Nanobody mutations against UPF0311 protein OHS58_03500

The target was UPF0311 protein OHS58_03500 from Actinomycetes.

Target sequence: MTHPELTMELVARLEVLIAEPIDAGVTPAGHRRVIPITGGRVDGPRVTGEVLGIGADWSVVRGDGVAAVTAKYLIRTDDGVVLTVTNPGAFTAPGIVTSPRIEAPEGPYAWLNDAVLVGTLVPLLDGARPRGVSLQFHQVRVK

Starting nanobody, numbered sequentially along the chain: EVQLVESGGGVVQPGGSLRLSCVASRIPGVSYLIAWYRQTPGNQRDWLATIWIGGDSYYADSVKGRFTVSRDNAKNTVYLQMNSLRPEDTALYYCRDIFLDYWGQGTLVTVSS

A model of the two together, with the target as the first chain:
Amino acid sequence: MTHPELTMELVARLEVLIAEPIDAGVTPAGHRRVIPITGGRVDGPRVTGEVLGIGADWSVVRGDGVAAVTAKYLIRTDDGVVLTVTNPGAFTAPGIVTSPRIEAPEGPYAWLNDAVLVGTLVPLLDGARPRGVSLQFHQVRVK
Amino acid sequence: EVQLVESGGGVVQPGGSLRLSCVASRIPGVSYLIAWYRQTPGNQRDWLATIWIGGDSYYADSVKGRFTVSRDNAKNTVYLQMNSLRPEDTALYYCRDIFLDYWGQGTLVTVSS
Repeated sequence: MTHPELTMELVARLEVLIAEPIDAGVTPAGHRRVIPITGGRVDGPRVTGEVLGIGADWSVVRGDGVAAVTAKYLIRTDDGVVLTVTNPGAFTAPGIVTSPRIEAPEGPYAWLNDAVLVGTLVPLLDGARPRGVSLQFHQVRVK
Repeated sequence: EVQLVESGGGVVQPGGSLRLSCVASRIPGVSYLIAWYRQTPGNQRDWLATIWIGGDSYYADSVKGRFTVSRDNAKNTVYLQMNSLRPEDTALYYCRDIFLDYWGQGTLVTVSS
């Protein structure tokens, strides 16, 4: 008995915009910095819309120096559906891969509830300052 | 604790070159986003260049074409190559890890005729 092959297909390209971090200090979890999400854009091919300005990235720098993040925010699709994104990741080398989950209401986006997604992330820069992140979400499927 | 240490500063004549180094230590991986800044007395730190872990780099207009940022991820080191130096490049030069929001102590560059 052998494992099936996997494929990956692009679902969406995202720009997620951020504001200045809010420093919540050192806690038992590490150094907590909450990074407000102020908006953004989502381009297809499978999801197109806007990032709503009501989320945040719940960043923590752990005692071992690893920056672990979990972003939670909403997308409103161009046809008016609100999706909930939870996207954890850790800044370790090399590269950043995230494991987003998208929660959708009944209707044309309900397939997202059962989708296995992986994400990649690069910063959007204004000089030295990250003004946001660019992400790509891919769906992993059994071939 | 994370440490960033700049080195390579010194005195150079106009038109000369220097290469600065920024070594990151006590980080479990490599720094994702390192920026170089400089500061003259009485002024705020000016951004010069940023380099991402993948090697993509960005420059302030004032140094484009003269300064090059590069990195050696095996050594967790970022370099700033400064060519065609001018007296106005005299400053204290800092590196900063943007995601950890940590600064080095600075290295002094003096360009004098």

All structures and binding changes described here were predicted by computation, not measured.

The first design, A35L, sent computed binding down. The binder's Ala35, in CDR1, had only grazed target Ala128, and with leucine the nanobody could not be placed reliably. There may have been too little room for a larger side chain.

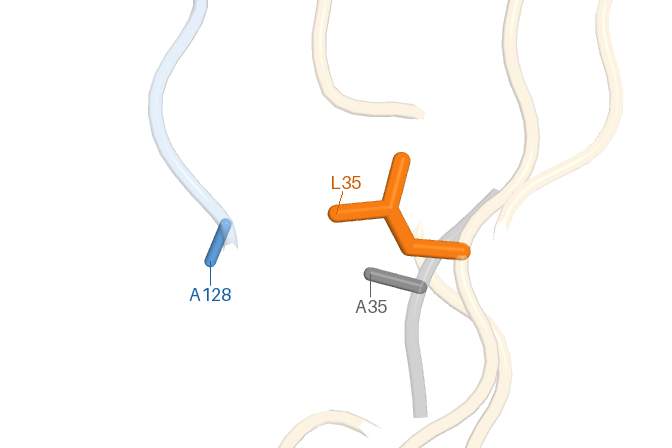
A35L beside target Ala128, with the old side chain in gray, the new one in orange and the target in blue. Dashes in these pictures mark polar contacts in a single prediction; some don't hold up in repeat predictions, and the text doesn't count them.

With P28L+L100S, computed binding stayed about level. The binder's CDR1 lost the packing of Pro28 against target Gly65 and Val66. In CDR3, Leu100 had rested on target Val61, whereas serine only brushed target Arg33. A new contact between binder Trp52 and target Ile96 may have offset these losses. The starting design remained the incumbent, the best so far.

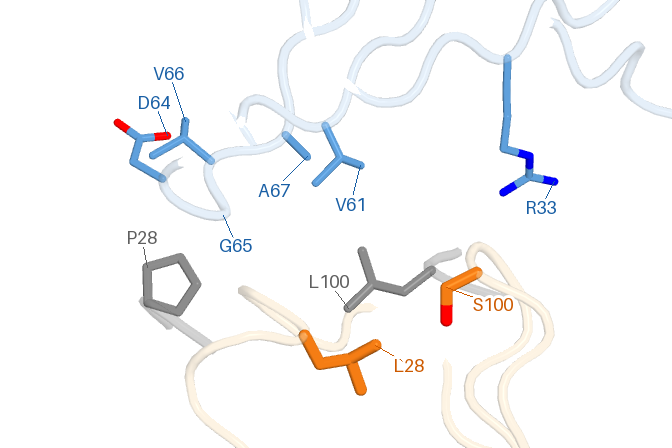
P28L+L100S with target Arg33, Val61, Gly65 and Val66.

L33P+F99L took computed binding far down and left no dependable model of the complex. Binder Leu33 had lain against target Pro123 and Leu125, while Phe99 had contacted target Phe91 and made a backbone hydrogen bond to target Arg33. Proline may have distorted CDR1, but neither mutation was tested alone.

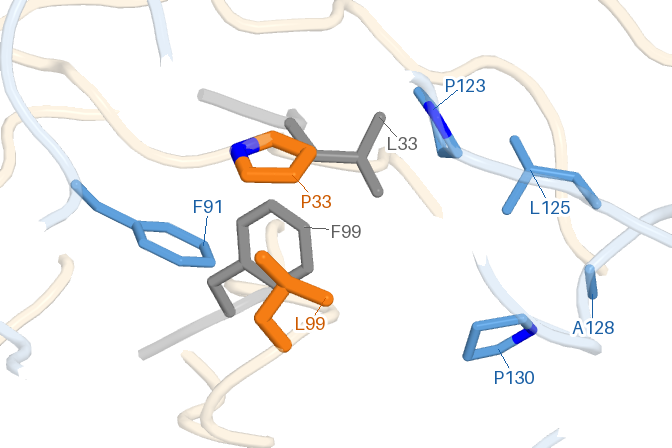
L33P+F99L with target Phe91, Pro123 and Leu125.

W52R+F99M made little difference to computed binding and was not kept. In CDR2, Trp52 had packed against target Val122 and Pro123; arginine instead hydrogen-bonded to the Pro123 backbone. Binder Met99 preserved the phenylalanine's contacts and also reached target Pro123. Binder Tyr32 left target Phe91 and Thr92 for Pro123, while binder Asp101 and Tyr102 picked up target Arg33 and Val61, respectively. Gains and losses seemed to cancel.

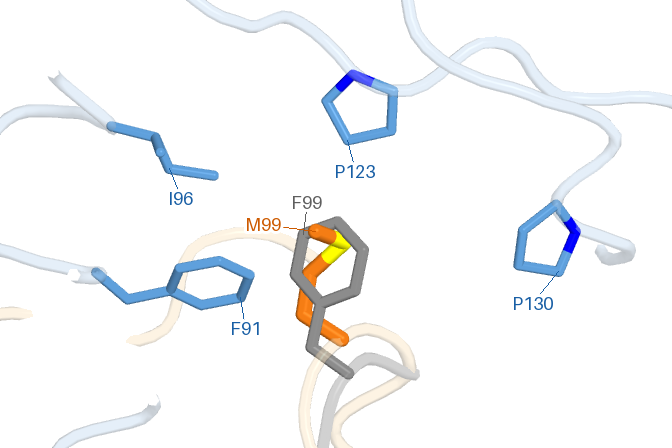
F99M with target Phe91, Ile96, Pro123 and Pro130.

Computed binding held steady with P28V, and the incumbent stayed. Valine retained only a glancing contact with target Gly65, and the nanobody shifted. Its Tyr32 lost hydrogen bonds to the target backbone at Thr92 and Gly95 but reached target Ala67, while its Leu33 and Trp52 gained target Pro130 and Ile96, respectively. The proline's packing thus appeared replaceable.

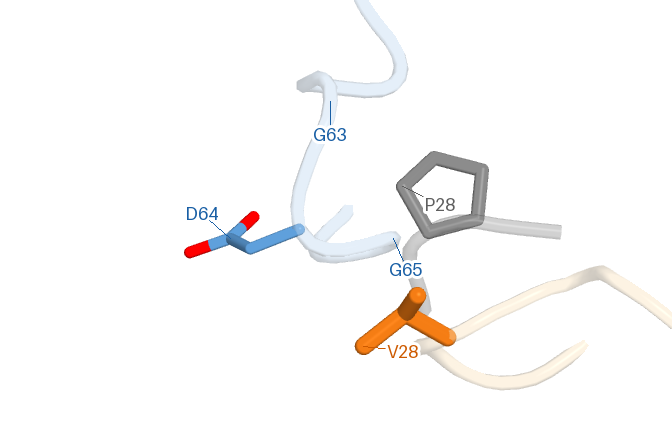
P28V with target Gly63, Asp64 and Gly65, the old binder laid onto the new pose.

Y32H moved computed binding up and became the incumbent. The CDR1 tyrosine had contacted target Phe91, Thr92, Gly95 and Ile96, hydrogen-bonding to the backbone of Thr92 and Gly95. In this model histidine kept only the Phe91 and Ile96 contacts, and binder Trp52 gained target Ile96. The smaller ring may have fitted more easily, but the contacts alone did not explain the gain.

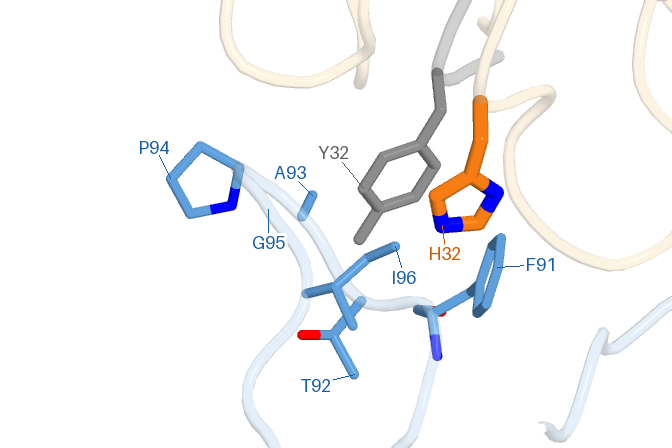
Y32H with the target stretch from Phe91 to Ile96.

Adding L100R drove computed binding far up. Like leucine, the CDR3 arginine lay against target Val61, but it also reached target Ala67 and hydrogen-bonded to the backbone of target Gly65. Its long hydrocarbon stem and polar tip plausibly suited a nonpolar patch with a backbone carbonyl beyond it. Binder His32 gained packing and a hydrogen bond at target Gly95, although binder Arg96 now sat near the likewise positive target Arg33. Y32H+L100R became the incumbent.

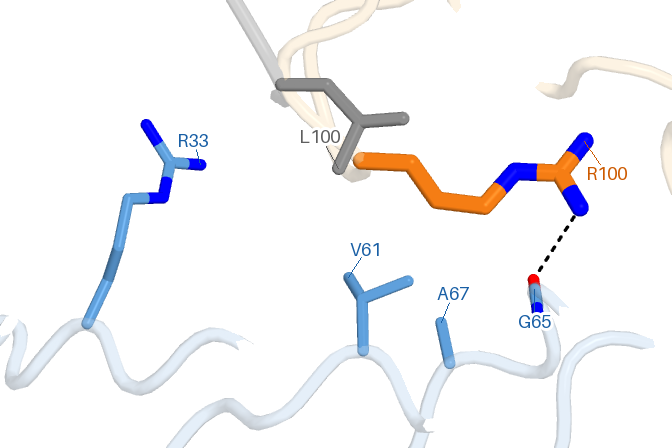
L100R with target Arg33, Val61, Gly65 and Ala67.

Computed binding went down with H32T. In the incumbent, His32 hydrogen-bonded to the target backbone at both Thr92 and Gly95. Threonine still touched target Phe91 and Ile96 but made neither bond, probably because it was too short.

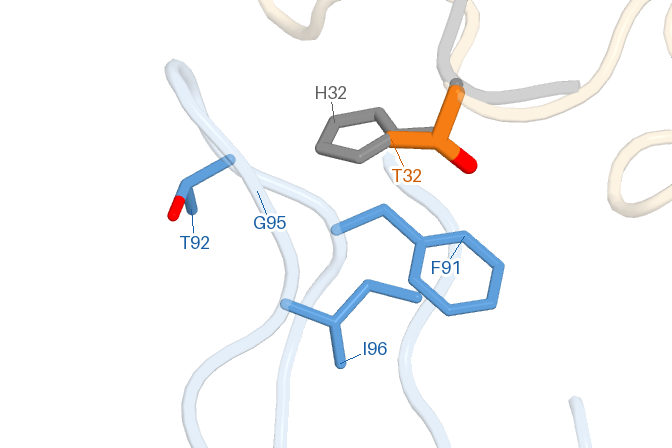
H32T with target Phe91, Thr92, Gly95 and Ile96.

P28D+L33P brought computed binding sharply down. Binder Pro28 had sat against target Asp64, Gly65 and Val66, and Leu33 against target Leu125; the new design had no reliable placement. Aspartate may have been repelled by target Asp64. Both designs containing L33P fared very poorly, which cast suspicion on that proline without isolating its effect.

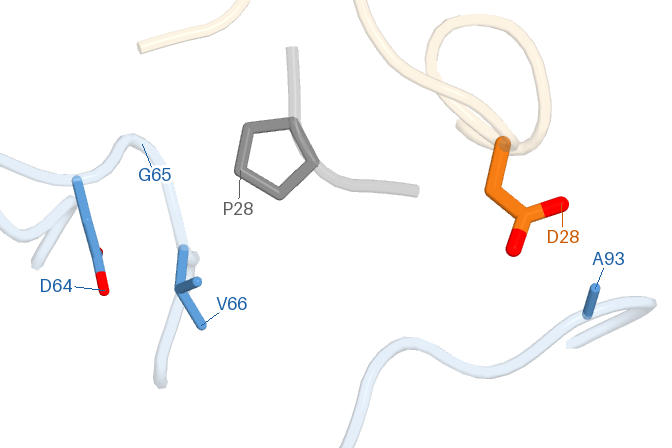
P28D with target Asp64, Gly65 and Val66, the variant laid onto the earlier design's pose.

With W52E, computed binding went far down. The binder's tryptophan had covered target Ile96, Val122 and Pro123, whereas glutamate touched Leu125 instead. Uncovering that nonpolar patch was the likely cost, and a new contact from binder Ile98 to target Ala128 did not make up for it.

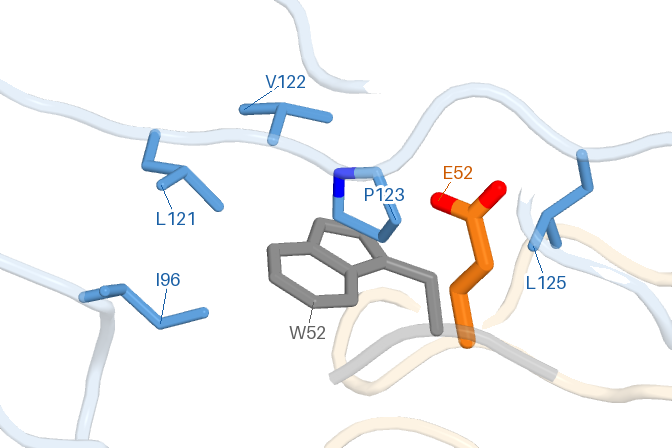
W52E with target Ile96, Val122, Pro123 and Leu125.

T50V left computed binding essentially unchanged and was not carried forward. Thr50, in CDR2, had only skimmed target Leu125, Gly127 and Ala128. The similarly sized but nonpolar valine settled more closely against Leu125 and Ala128, to no evident benefit.

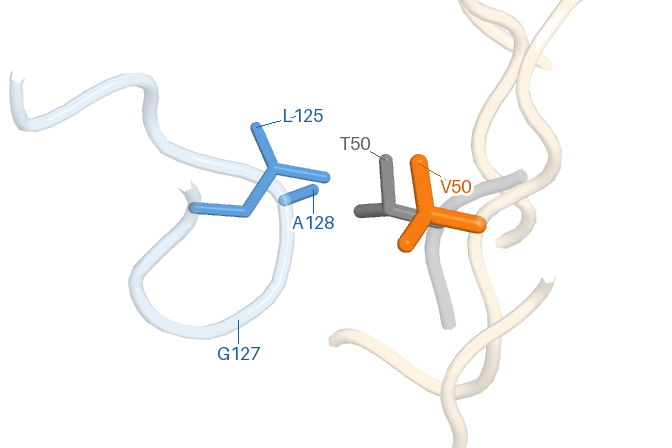
T50V with target Leu125, Gly127 and Ala128.

R100G sent computed binding steeply down. Without a side chain, this binder position lost its packing against target Val61 and Ala67 and its hydrogen bond to Gly65, and merely grazed target Arg33. Binder His32 also lost its bond to target Thr92, and binder Phe99 its contact with target Ile96. Binder Arg96 no longer crowded target Arg33, but the losses apparently outweighed any relief.

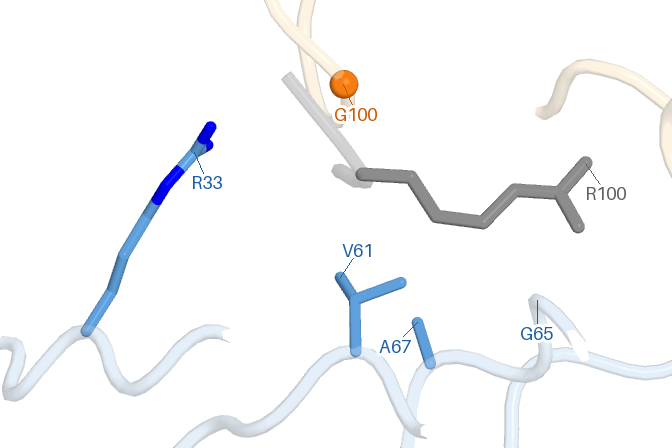
R100G with target Arg33, Val61, Gly65 and Ala67.

Computed binding went far down with W52F. Phenylalanine touched the same target residues as tryptophan, Ile96, Val122 and Pro123, so the contacts did not explain the drop. The smaller ring may have covered them less fully.

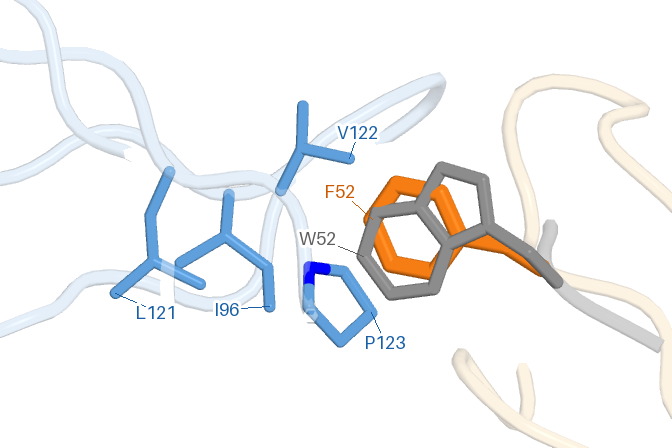
W52F with target Ile96, Leu121, Val122 and Pro123.

W52Y moved computed binding down, though less severely than phenylalanine had. Tyrosine kept target Pro123, lost Ile96 and Val122, and hydrogen-bonded to the backbone of target Leu121. Binder His32 lost its bond to target Gly95, while binder Ile98 gained target Ala128. A bond to the target backbone may partly replace tryptophan's packing, which would also fit the earlier tolerance of arginine alongside F99M.

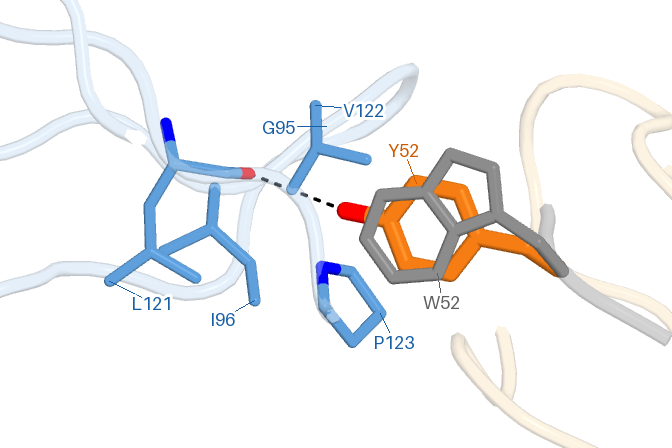
W52Y with target Gly95, Ile96, Leu121, Val122 and Pro123.

T50G+R96Y pushed computed binding up, and both mutations joined the incumbent. Glycine gave up the light contacts of binder Thr50 with target Leu125, Gly127 and Ala128. In CDR3, neutral Tyr96 just brushed target Arg33, where arginine had placed a like charge, and binder Asp101 came to rest against target His31 and Arg33. Relief of repulsion was a plausible cause, but the two mutations were not tested separately.

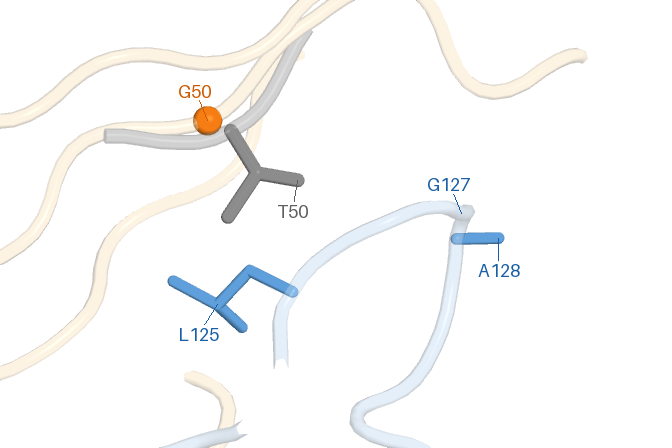
T50G with target Leu125, Gly127 and Ala128.

After Y58N, computed binding was about the same, and the incumbent stood. The CDR2 asparagine kept tyrosine's contact with target Leu125 and added a hydrogen bond to the backbone of target Gly127. Perhaps balancing this, binder Ile98 lost touch with target Pro130, and binder Arg100 with target Ala67.

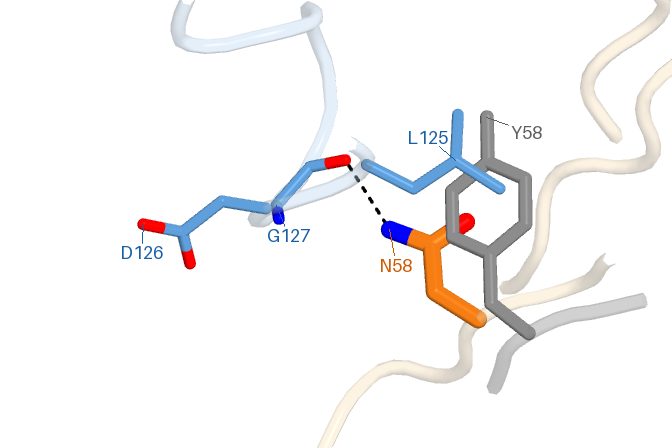
Y58N with target Leu125, Asp126 and Gly127.

The best design overall was Y32H+T50G+R96Y+L100R, with a confidently modelled interface and computed binding far up from the start.

Final sequence: EVQLVESGGGVVQPGGSLRLSCVASRIPGVSHLIAWYRQTPGNQRDWLAGIWIGGDSYYADSVKGRFTVSRDNAKNTVYLQMNSLRPEDTALYYCYDIFRDYWGQGTLVTVSS

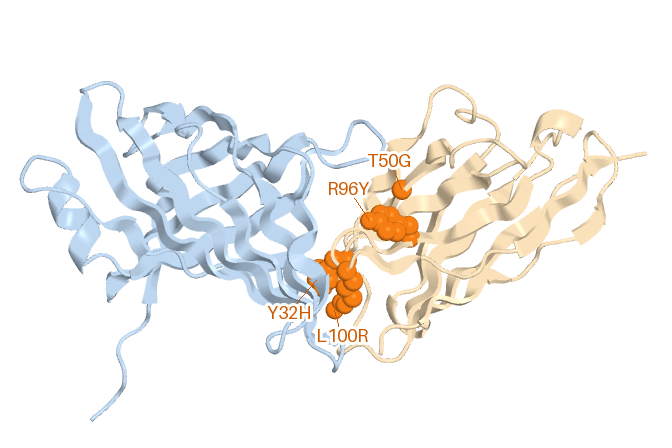
The whole final complex, with the target in pale blue, the binder in pale orange and the side chains that differ from the start as orange spheres.

The predictions favored a binder that combined nonpolar packing with hydrogen bonds to the target's backbone. They preferred arginine at binder position 100, reaching across target Val61 and Ala67 to Gly65; histidine at 32, packing against target Phe91 and Ile96 and bonding to Thr92 and Gly95; and tryptophan at 52, covering target Ile96, Val122 and Pro123. Binder Leu33, Trp47, Ile53, Ile98 and Phe99 supplied further nonpolar contacts, while positions 28, 50 and 58 tolerated some change. A neutral residue at binder position 96, near target Arg33, was favored in combination with Gly50. The predictions argued against leucine at binder position 35, threonine at 32, glycine at 100, and glutamate or smaller aromatic rings at 52, and probably against proline at 33.